Side-chain replacements in a nanobody designed against an acyl carrier protein

A helical glutamate, ringed by nanobody side chains and paired with an arginine, was the most distinctive residue of the modelled site on the target, an acyl carrier protein from Micromonosporaceae. Every structure and binding outcome described here came from computation, not from experiment.

Target sequence: MSQLTIADLAELLRSTTGSGERVTDYGAFAQTEFAELGYDSLALLEAASRLQREHGVTLSDLEISELHTPGELLALVQSRTVGAA

Starting nanobody sequence: QVQLVESGGGSVQAGGSLRLSCAASGQFSPSASFGWFRQAPGKEREGVAALLVRFNIKYYADSVKGRFTVSLDNAKNTVYLQMNSLKPEDTALYYCAAVNKSPYDYLEPSSYDYWGQGTQVTVSA

Predicted structure:
Amino acid sequence: MSQLTIADLAELLRSTTGSGERVTDYGAFAQTEFAELGYDSLALLEAASRLQREHGVTLSDLEISELHTPGELLALVQSRTVGAA
Amino acid sequence: QVQLVESGGGSVQAGGSLRLSCAASGQFSPSASFGWFRQAPGKEREGVAALLVRFNIKYYADSVKGRFTVSLDNAKNTVYLQMNSLKPEDTALYYCAAVNKSPYDYLEPSSYDYWGQGTQVTVSA
């Protein structure tokens, strides 16, 4: 697998906050705003830090501030992940 | 509430170029995504290119990378697909699609709610 999936991001976010709630509908998850999912700006900053450490993906402060949904985060991550062809 | 109308299809010889337009009407959220899809006779509809508006992030199928470019003109509310170095295997009915939210697979047809009627592209050898 050369790219992160929505499932990978769901687990990364869940583990960052320590929430026990897991995603059962990735379509709904991807389209729901982070605030409605219970993720605040601290959680997003921690997730961004893990993405940098574990996957080499760097998000700017502006991009983090403009993120609204996991689907948008997925797109940013995938656009910056150097995939093995 | 969203209507999509494609135009710009036609016949061209291999190596040629075409630009498809998709005029969109209605209200789109800042999280909107647009996609271009194609279907050749006897094949399944496949994703060609997609655009997430908020971050201007573009996806391309491997078969078209480096040859096709998706773009948005916000003033005209129009999505374009610039197709260069066309090959006979690019022959298909091309569809514009949109969704007012962020999907998790931007090239998957089931991620999109609104569809145009399609425009034919034919590339002769």

Residues were numbered sequentially along each chain, not by an antibody scheme. All replacements were made in the nanobody, and each trial was compared with the parent sequence, the best design up to that point.

Trial 1. R54Y and S102T were made together. In CDR2, R54 lay against target H68 and formed a salt bridge with E72; in CDR3, S102 touched target G71 and hydrogen-bonded to T69 and the A30 backbone. Predicted binding was far weaker, and the parent sequence was kept. The variant could not be placed reliably. Loss of the charge pair or crowding by threonine's extra methyl group may have been responsible.

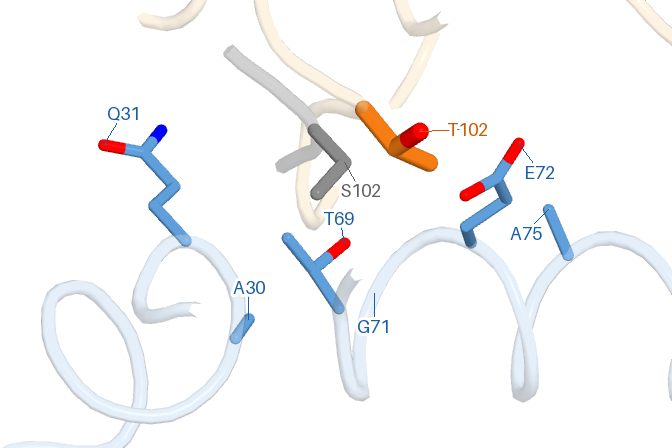
S102T is shown near target A30, T69 and G71, with the old side chain gray, the new one orange and target residues blue. Each close-up shows one of several predicted models, with close polar atoms joined by dashes; the description keeps to bonds found in a majority of the models.

Trial 2. L52F replaced a CDR2 leucine that rested on target E72. The variant was predicted to bind much more weakly and was set aside. No dependable binding geometry emerged, possibly because the larger, rigid ring did not fit beside the target helix.

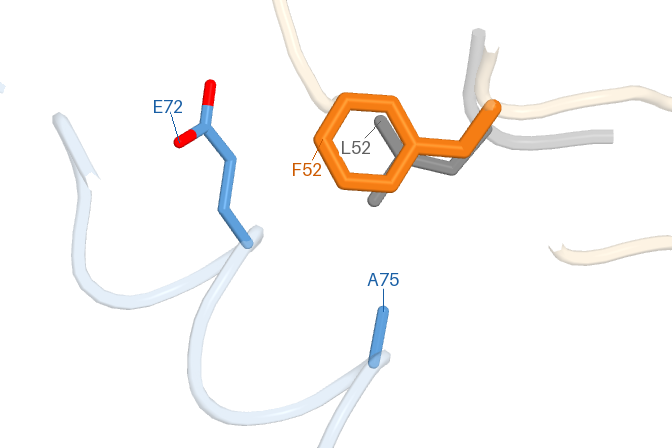
L52F is shown with target E72 and A75.

Trial 3. Y59L replaced a CDR2 tyrosine that contacted target A75 and Q78 and hydrogen-bonded to the latter. Predicted binding was stronger, and the variant became the parent sequence. L59 gave up the hydrogen bond but touched target A75, Q78 and now S79. Elsewhere, nanobody L52 reached target A75, nanobody R54 bonded to the target E66 backbone, and nanobody Y106 settled against target G71. Target E72 lost its hydrogen bond from nanobody S31 and its packing with R54, though the salt bridge remained, and nanobody F55 left target L76. Leucine may have let the loops seat more favorably along the helix.

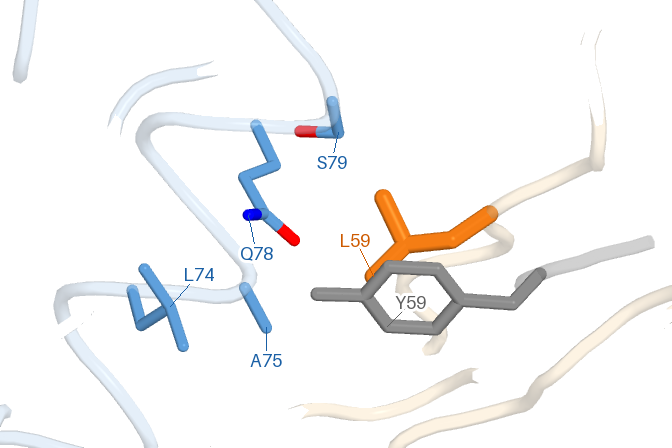
Y59L is shown with target A75, Q78 and S79.

Trial 4. Y104F and Y106K altered two CDR3 tyrosines. Y104 lay against target I6, Y26 and G27, while Y106 covered target G71, L74 and A75 and hydrogen-bonded to the G71 backbone. The pair was predicted to diminish binding greatly and was dropped. The resulting complex was too uncertain to assign contacts. A charged lysine on a largely nonpolar patch was a plausible cause, although its effect was not separated from that of Y104F.

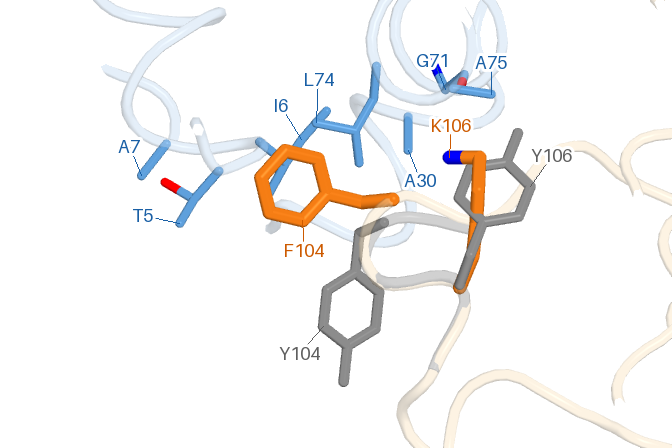
Y104F and Y106K are overlaid on the earlier design's pose, near target I6, A30, G71, L74 and A75.

Trial 5. S31R replaced a CDR1 serine that only grazed target E72, and Y104D replaced the tyrosine lying on target I6, Y26 and G27. The variant was predicted to bind more tightly, and both replacements were carried forward. R31 remained at the fringe of the interface. D104 kept the tyrosine's partners and added a hydrogen bond to the target G27 backbone. A carboxylate is a good acceptor for a backbone amide, which may have helped, but neither replacement was tested alone.

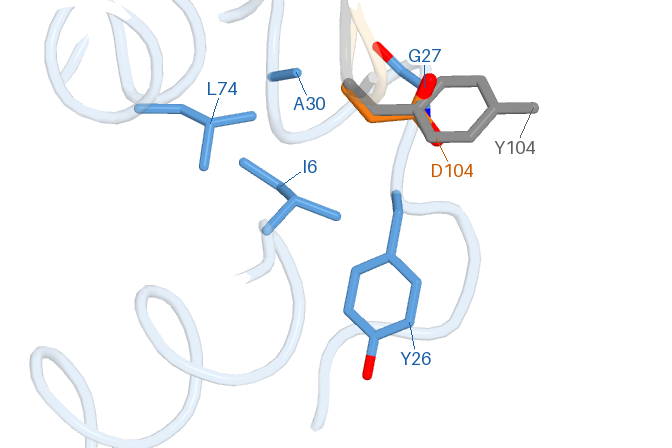
Y104D is shown with target I6, Y26 and G27.

Trial 6. R54L and F55Y changed neighboring CDR2 residues. R54 engaged target H68, the E66 backbone and the E72 carboxylate, and F55 leaned on target E66, L67 and E72. Predicted binding was much weaker, so the parent sequence stood. No convincing arrangement of the two proteins was found. Leucine could supply neither of arginine's polar interactions, a likely cost, though the added hydroxyl at nanobody position 55 may also have interfered.

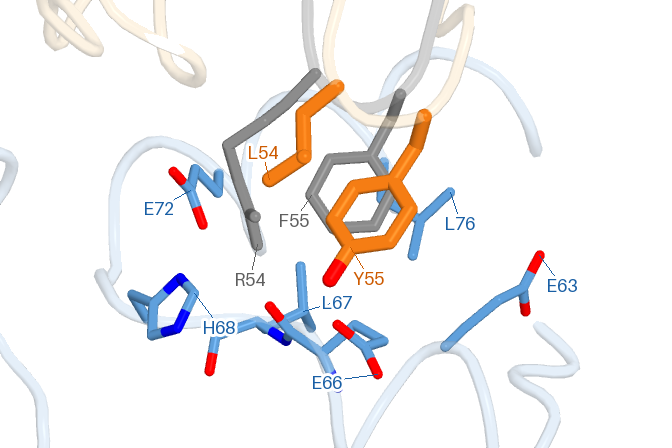
R54L and F55Y are shown with target E66, L67, H68 and E72.

Trial 7. L59I exchanged the leucine touching target A75, Q78 and S79 for its isomer. This was predicted to diminish binding sharply and was not retained. The nanobody's placement became uncertain. Since the two residues share size and nonpolar character, shape probably mattered: isoleucine branches closer to the backbone and may not have reached the helix in the same way.

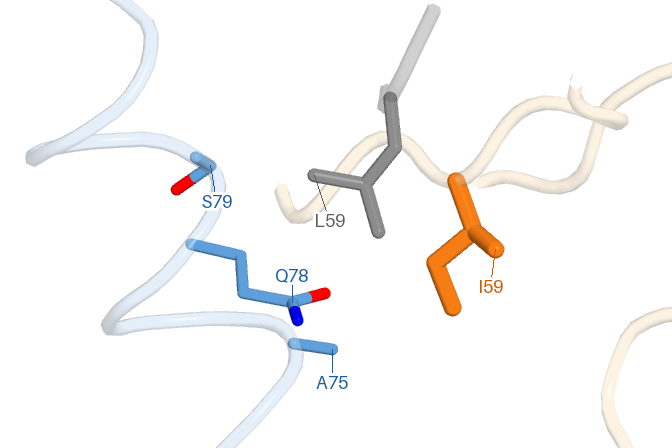
L59I is shown with target A75, Q78 and S79.

Trial 8. R54K replaced the arginine paired with target E72, and S102W replaced the serine beside target A30, T69 and G71. The variant was predicted to bind far more weakly and was discarded. Its contacts could not be established. Tryptophan was probably too bulky for the serine's place, while lysine, despite keeping the charge, may not have reproduced arginine's hydrogen bonding.

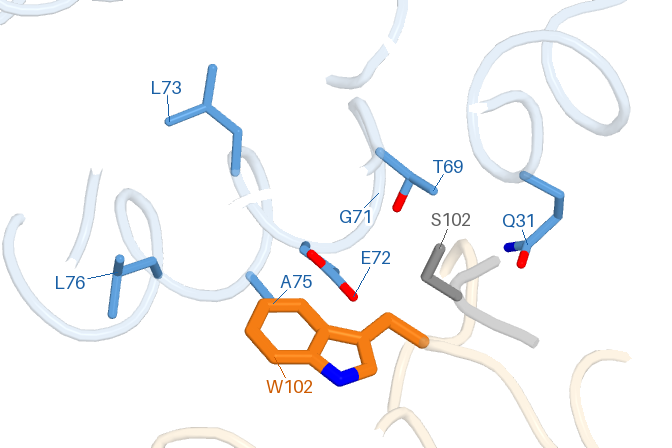
S102W is shown with target Q31, T69, G71 and E72.

Trial 9. F55R and Y106N removed two aromatic rings, the first from target E66, L67 and E72 and the second from target G71, L74 and A75. Predicted binding was far weaker, and neither replacement was kept. No well-defined complex resulted. Arginine might have complemented the nearby glutamates, but lost ring packing at either position could have outweighed that attraction.

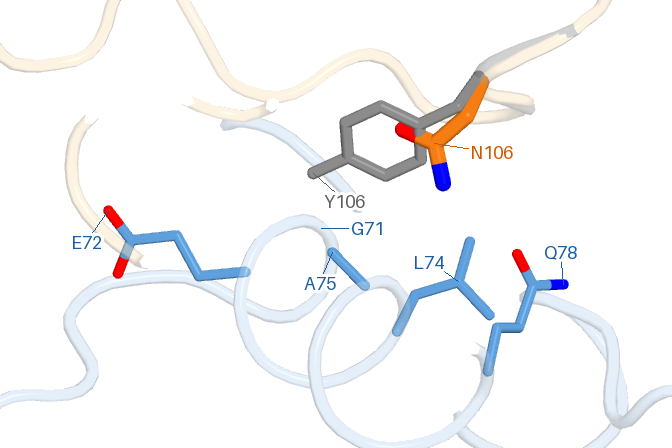
Y106N is overlaid on the earlier design's pose, near target G71, L74 and A75.

Trial 10. K101A shortened a CDR3 lysine that touched target Q31. The replacement was predicted to boost binding and entered the parent sequence. A101 still touched target Q31, so the contacts did not explain the gain. A methyl group may simply have made that contact at less cost than a long, flexible, charged chain.

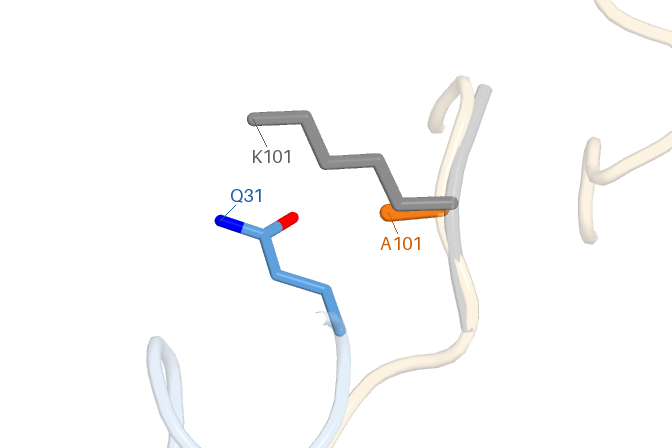
K101A is shown with target Q31.

Trial 11. S102A removed the hydroxyl from the serine that hydrogen-bonded to target T69 and the A30 backbone and, in this parent sequence, touched target G71 and E72. Predicted binding was essentially unchanged, and serine was retained. A102 still met target G71 and E72, but the hydrogen bonds disappeared, as did the packing of nanobody Y106 against target G71. Those bonds apparently brought little net benefit, perhaps because they only replaced bonds to water.

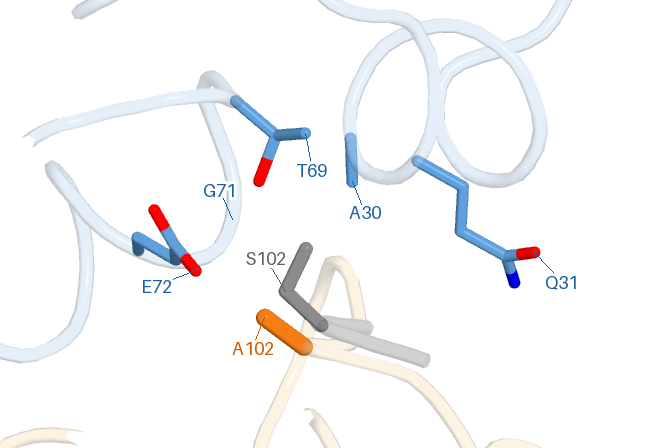
S102A is shown with target A30, T69, G71 and E72.

Trial 12. S102Y placed a tyrosine where the same serine met target A30, T69, G71 and E72. Much weaker binding was predicted, leaving the parent sequence in place. The nanobody found no reliable position on the target. Given that alanine had been tolerated, the ring's bulk was the likely difficulty.

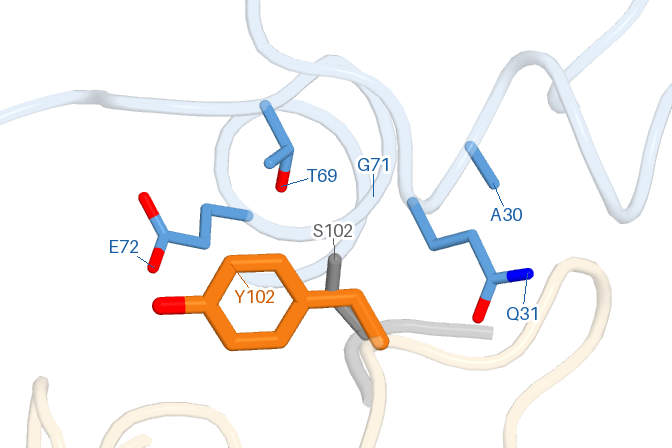
S102Y is overlaid on the earlier design's pose, near target A30, T69, G71 and E72.

Trial 13. F28L in CDR1 and E108A in CDR3 replaced residues that had no persistent contact with the target. The variant was predicted to bind more tightly and became the parent sequence. Neither new residue engaged the target consistently, so the contacts offered no explanation. Altered loop conformation or less repulsion from the acidic target was conceivable, but the two replacements could not be judged separately.

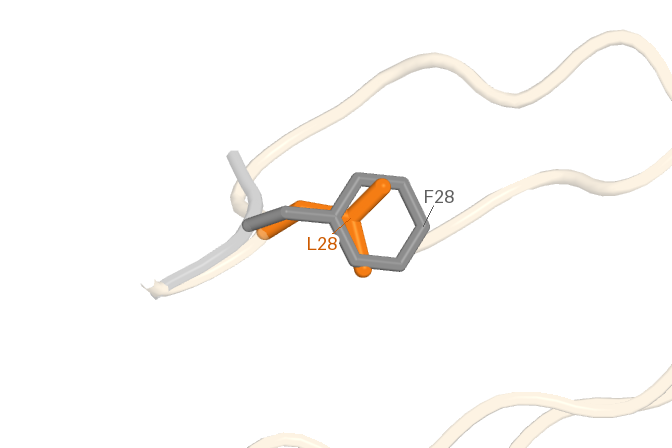
F28L is shown with no target residue close enough to be drawn.

Trial 14. S102L substituted leucine for the serine that touched target G71 and bonded to A30 and T69. Predicted binding was far weaker, and the replacement was rejected. No trustworthy interface was obtained. Leucine, like tyrosine, probably exceeded the space that serine and alanine could occupy.

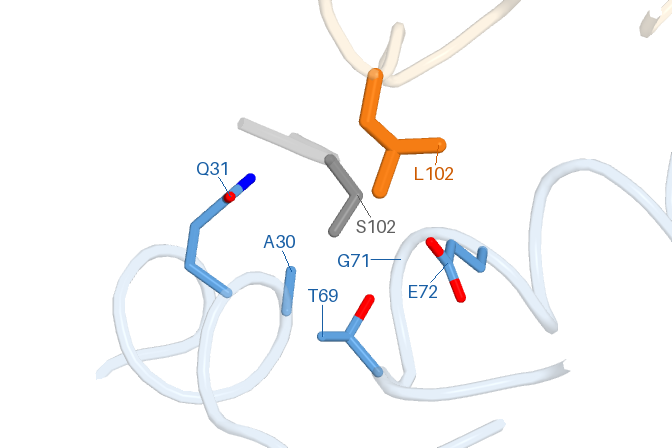
S102L is shown with target A30, T69 and G71.

Trial 15. Y106V replaced the tyrosine that spanned target G71, L74 and A75 and bonded to the G71 backbone. The variant was predicted to bind much more weakly and was not carried forward. Its orientation was unresolved. Glycine leaves an open spot on a helix where a flat ring can lie, and valine, though nonpolar, probably lacked the reach to cover it and had no hydroxyl to offer.

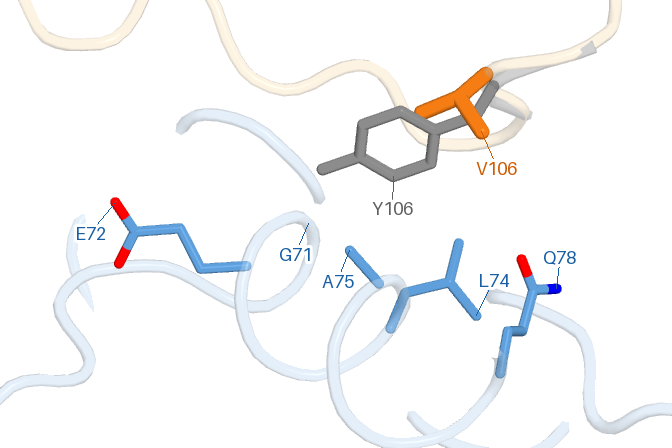
Y106V is overlaid on the earlier design's pose, near target G71, L74 and A75.

Trial 16. Y106D put aspartate in place of the same tyrosine over target G71, L74 and A75. It was predicted to diminish binding severely, and tyrosine stayed. New contacts could not be assigned with confidence. As with valine, loss of the ring and its hydroxyl may have sufficed, and a negative charge near target E72 could have added to the cost.

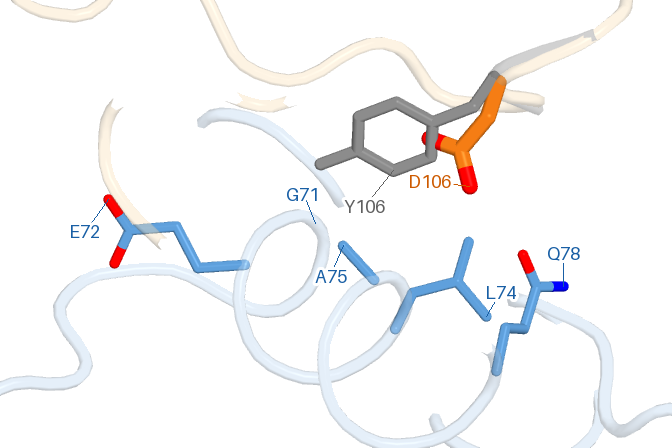
Y106D is overlaid on the earlier design's pose, near target G71, E72, L74 and A75.

Trial 17. L59W and S102L enlarged the leucine on target A75, Q78 and S79 and the serine beside target A30, T69 and G71. Predicted binding was far weaker, and the parent sequence was kept. The model settled on no credible complex. S102L alone had already caused a large predicted loss, so little could be inferred about tryptophan at nanobody position 59.

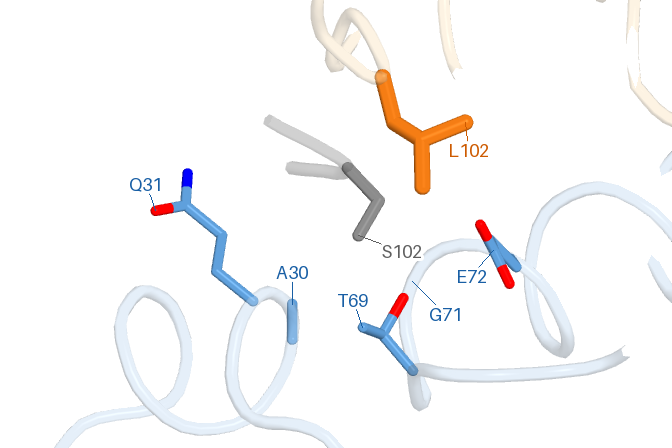
S102L is shown with target A30, Q31, T69 and G71.

The best design was the one from trial 13, which carried F28L, S31R, Y59L, K101A, Y104D and E108A. It was predicted to bind far more tightly than the starting nanobody, and its interface was modelled with confidence.

Final nanobody sequence: QVQLVESGGGSVQAGGSLRLSCAASGQLSPRASFGWFRQAPGKEREGVAALLVRFNIKLYADSVKGRFTVSLDNAKNTVYLQMNSLKPEDTALYYCAAVNASPDDYLAPSSYDYWGQGTQVTVSA

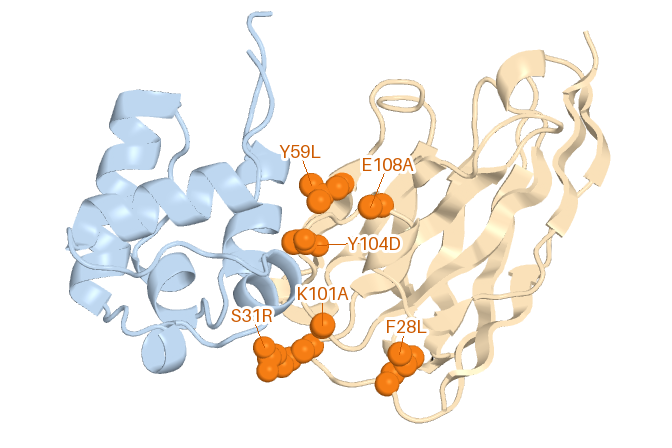
The whole final complex is shown with the target pale blue, the nanobody pale orange and the side chains that differ from the start as orange spheres.

Overall, the predictions favored a binder that gripped the target helix from G71 to S79 with CDR2 and CDR3. In CDR2, this meant leucine rather than phenylalanine at 52, and leucine rather than tyrosine or isoleucine at 59, with the untested I57 lying on target A75 and L76. Nanobody R54 supplied the salt bridge to target E72, with F55 packed alongside. Every variant that altered either was predicted to bind far more weakly, although neither was replaced alone.

In CDR3, the predictions favored tyrosine at 106, over target G71, L74 and A75, and a small residue at 102, where serine and alanine were comparable. Alanine was preferred to lysine at 101. Aspartate at 104 was accommodated against target I6, Y26 and G27, although its backbone hydrogen bond did not persist in the final model; like R31, L28 and A108, it was supported only as part of a pair. The clearest changes to avoid were added bulk at nanobody positions 52 and 102, isoleucine at 59, and short side chains in place of Y106.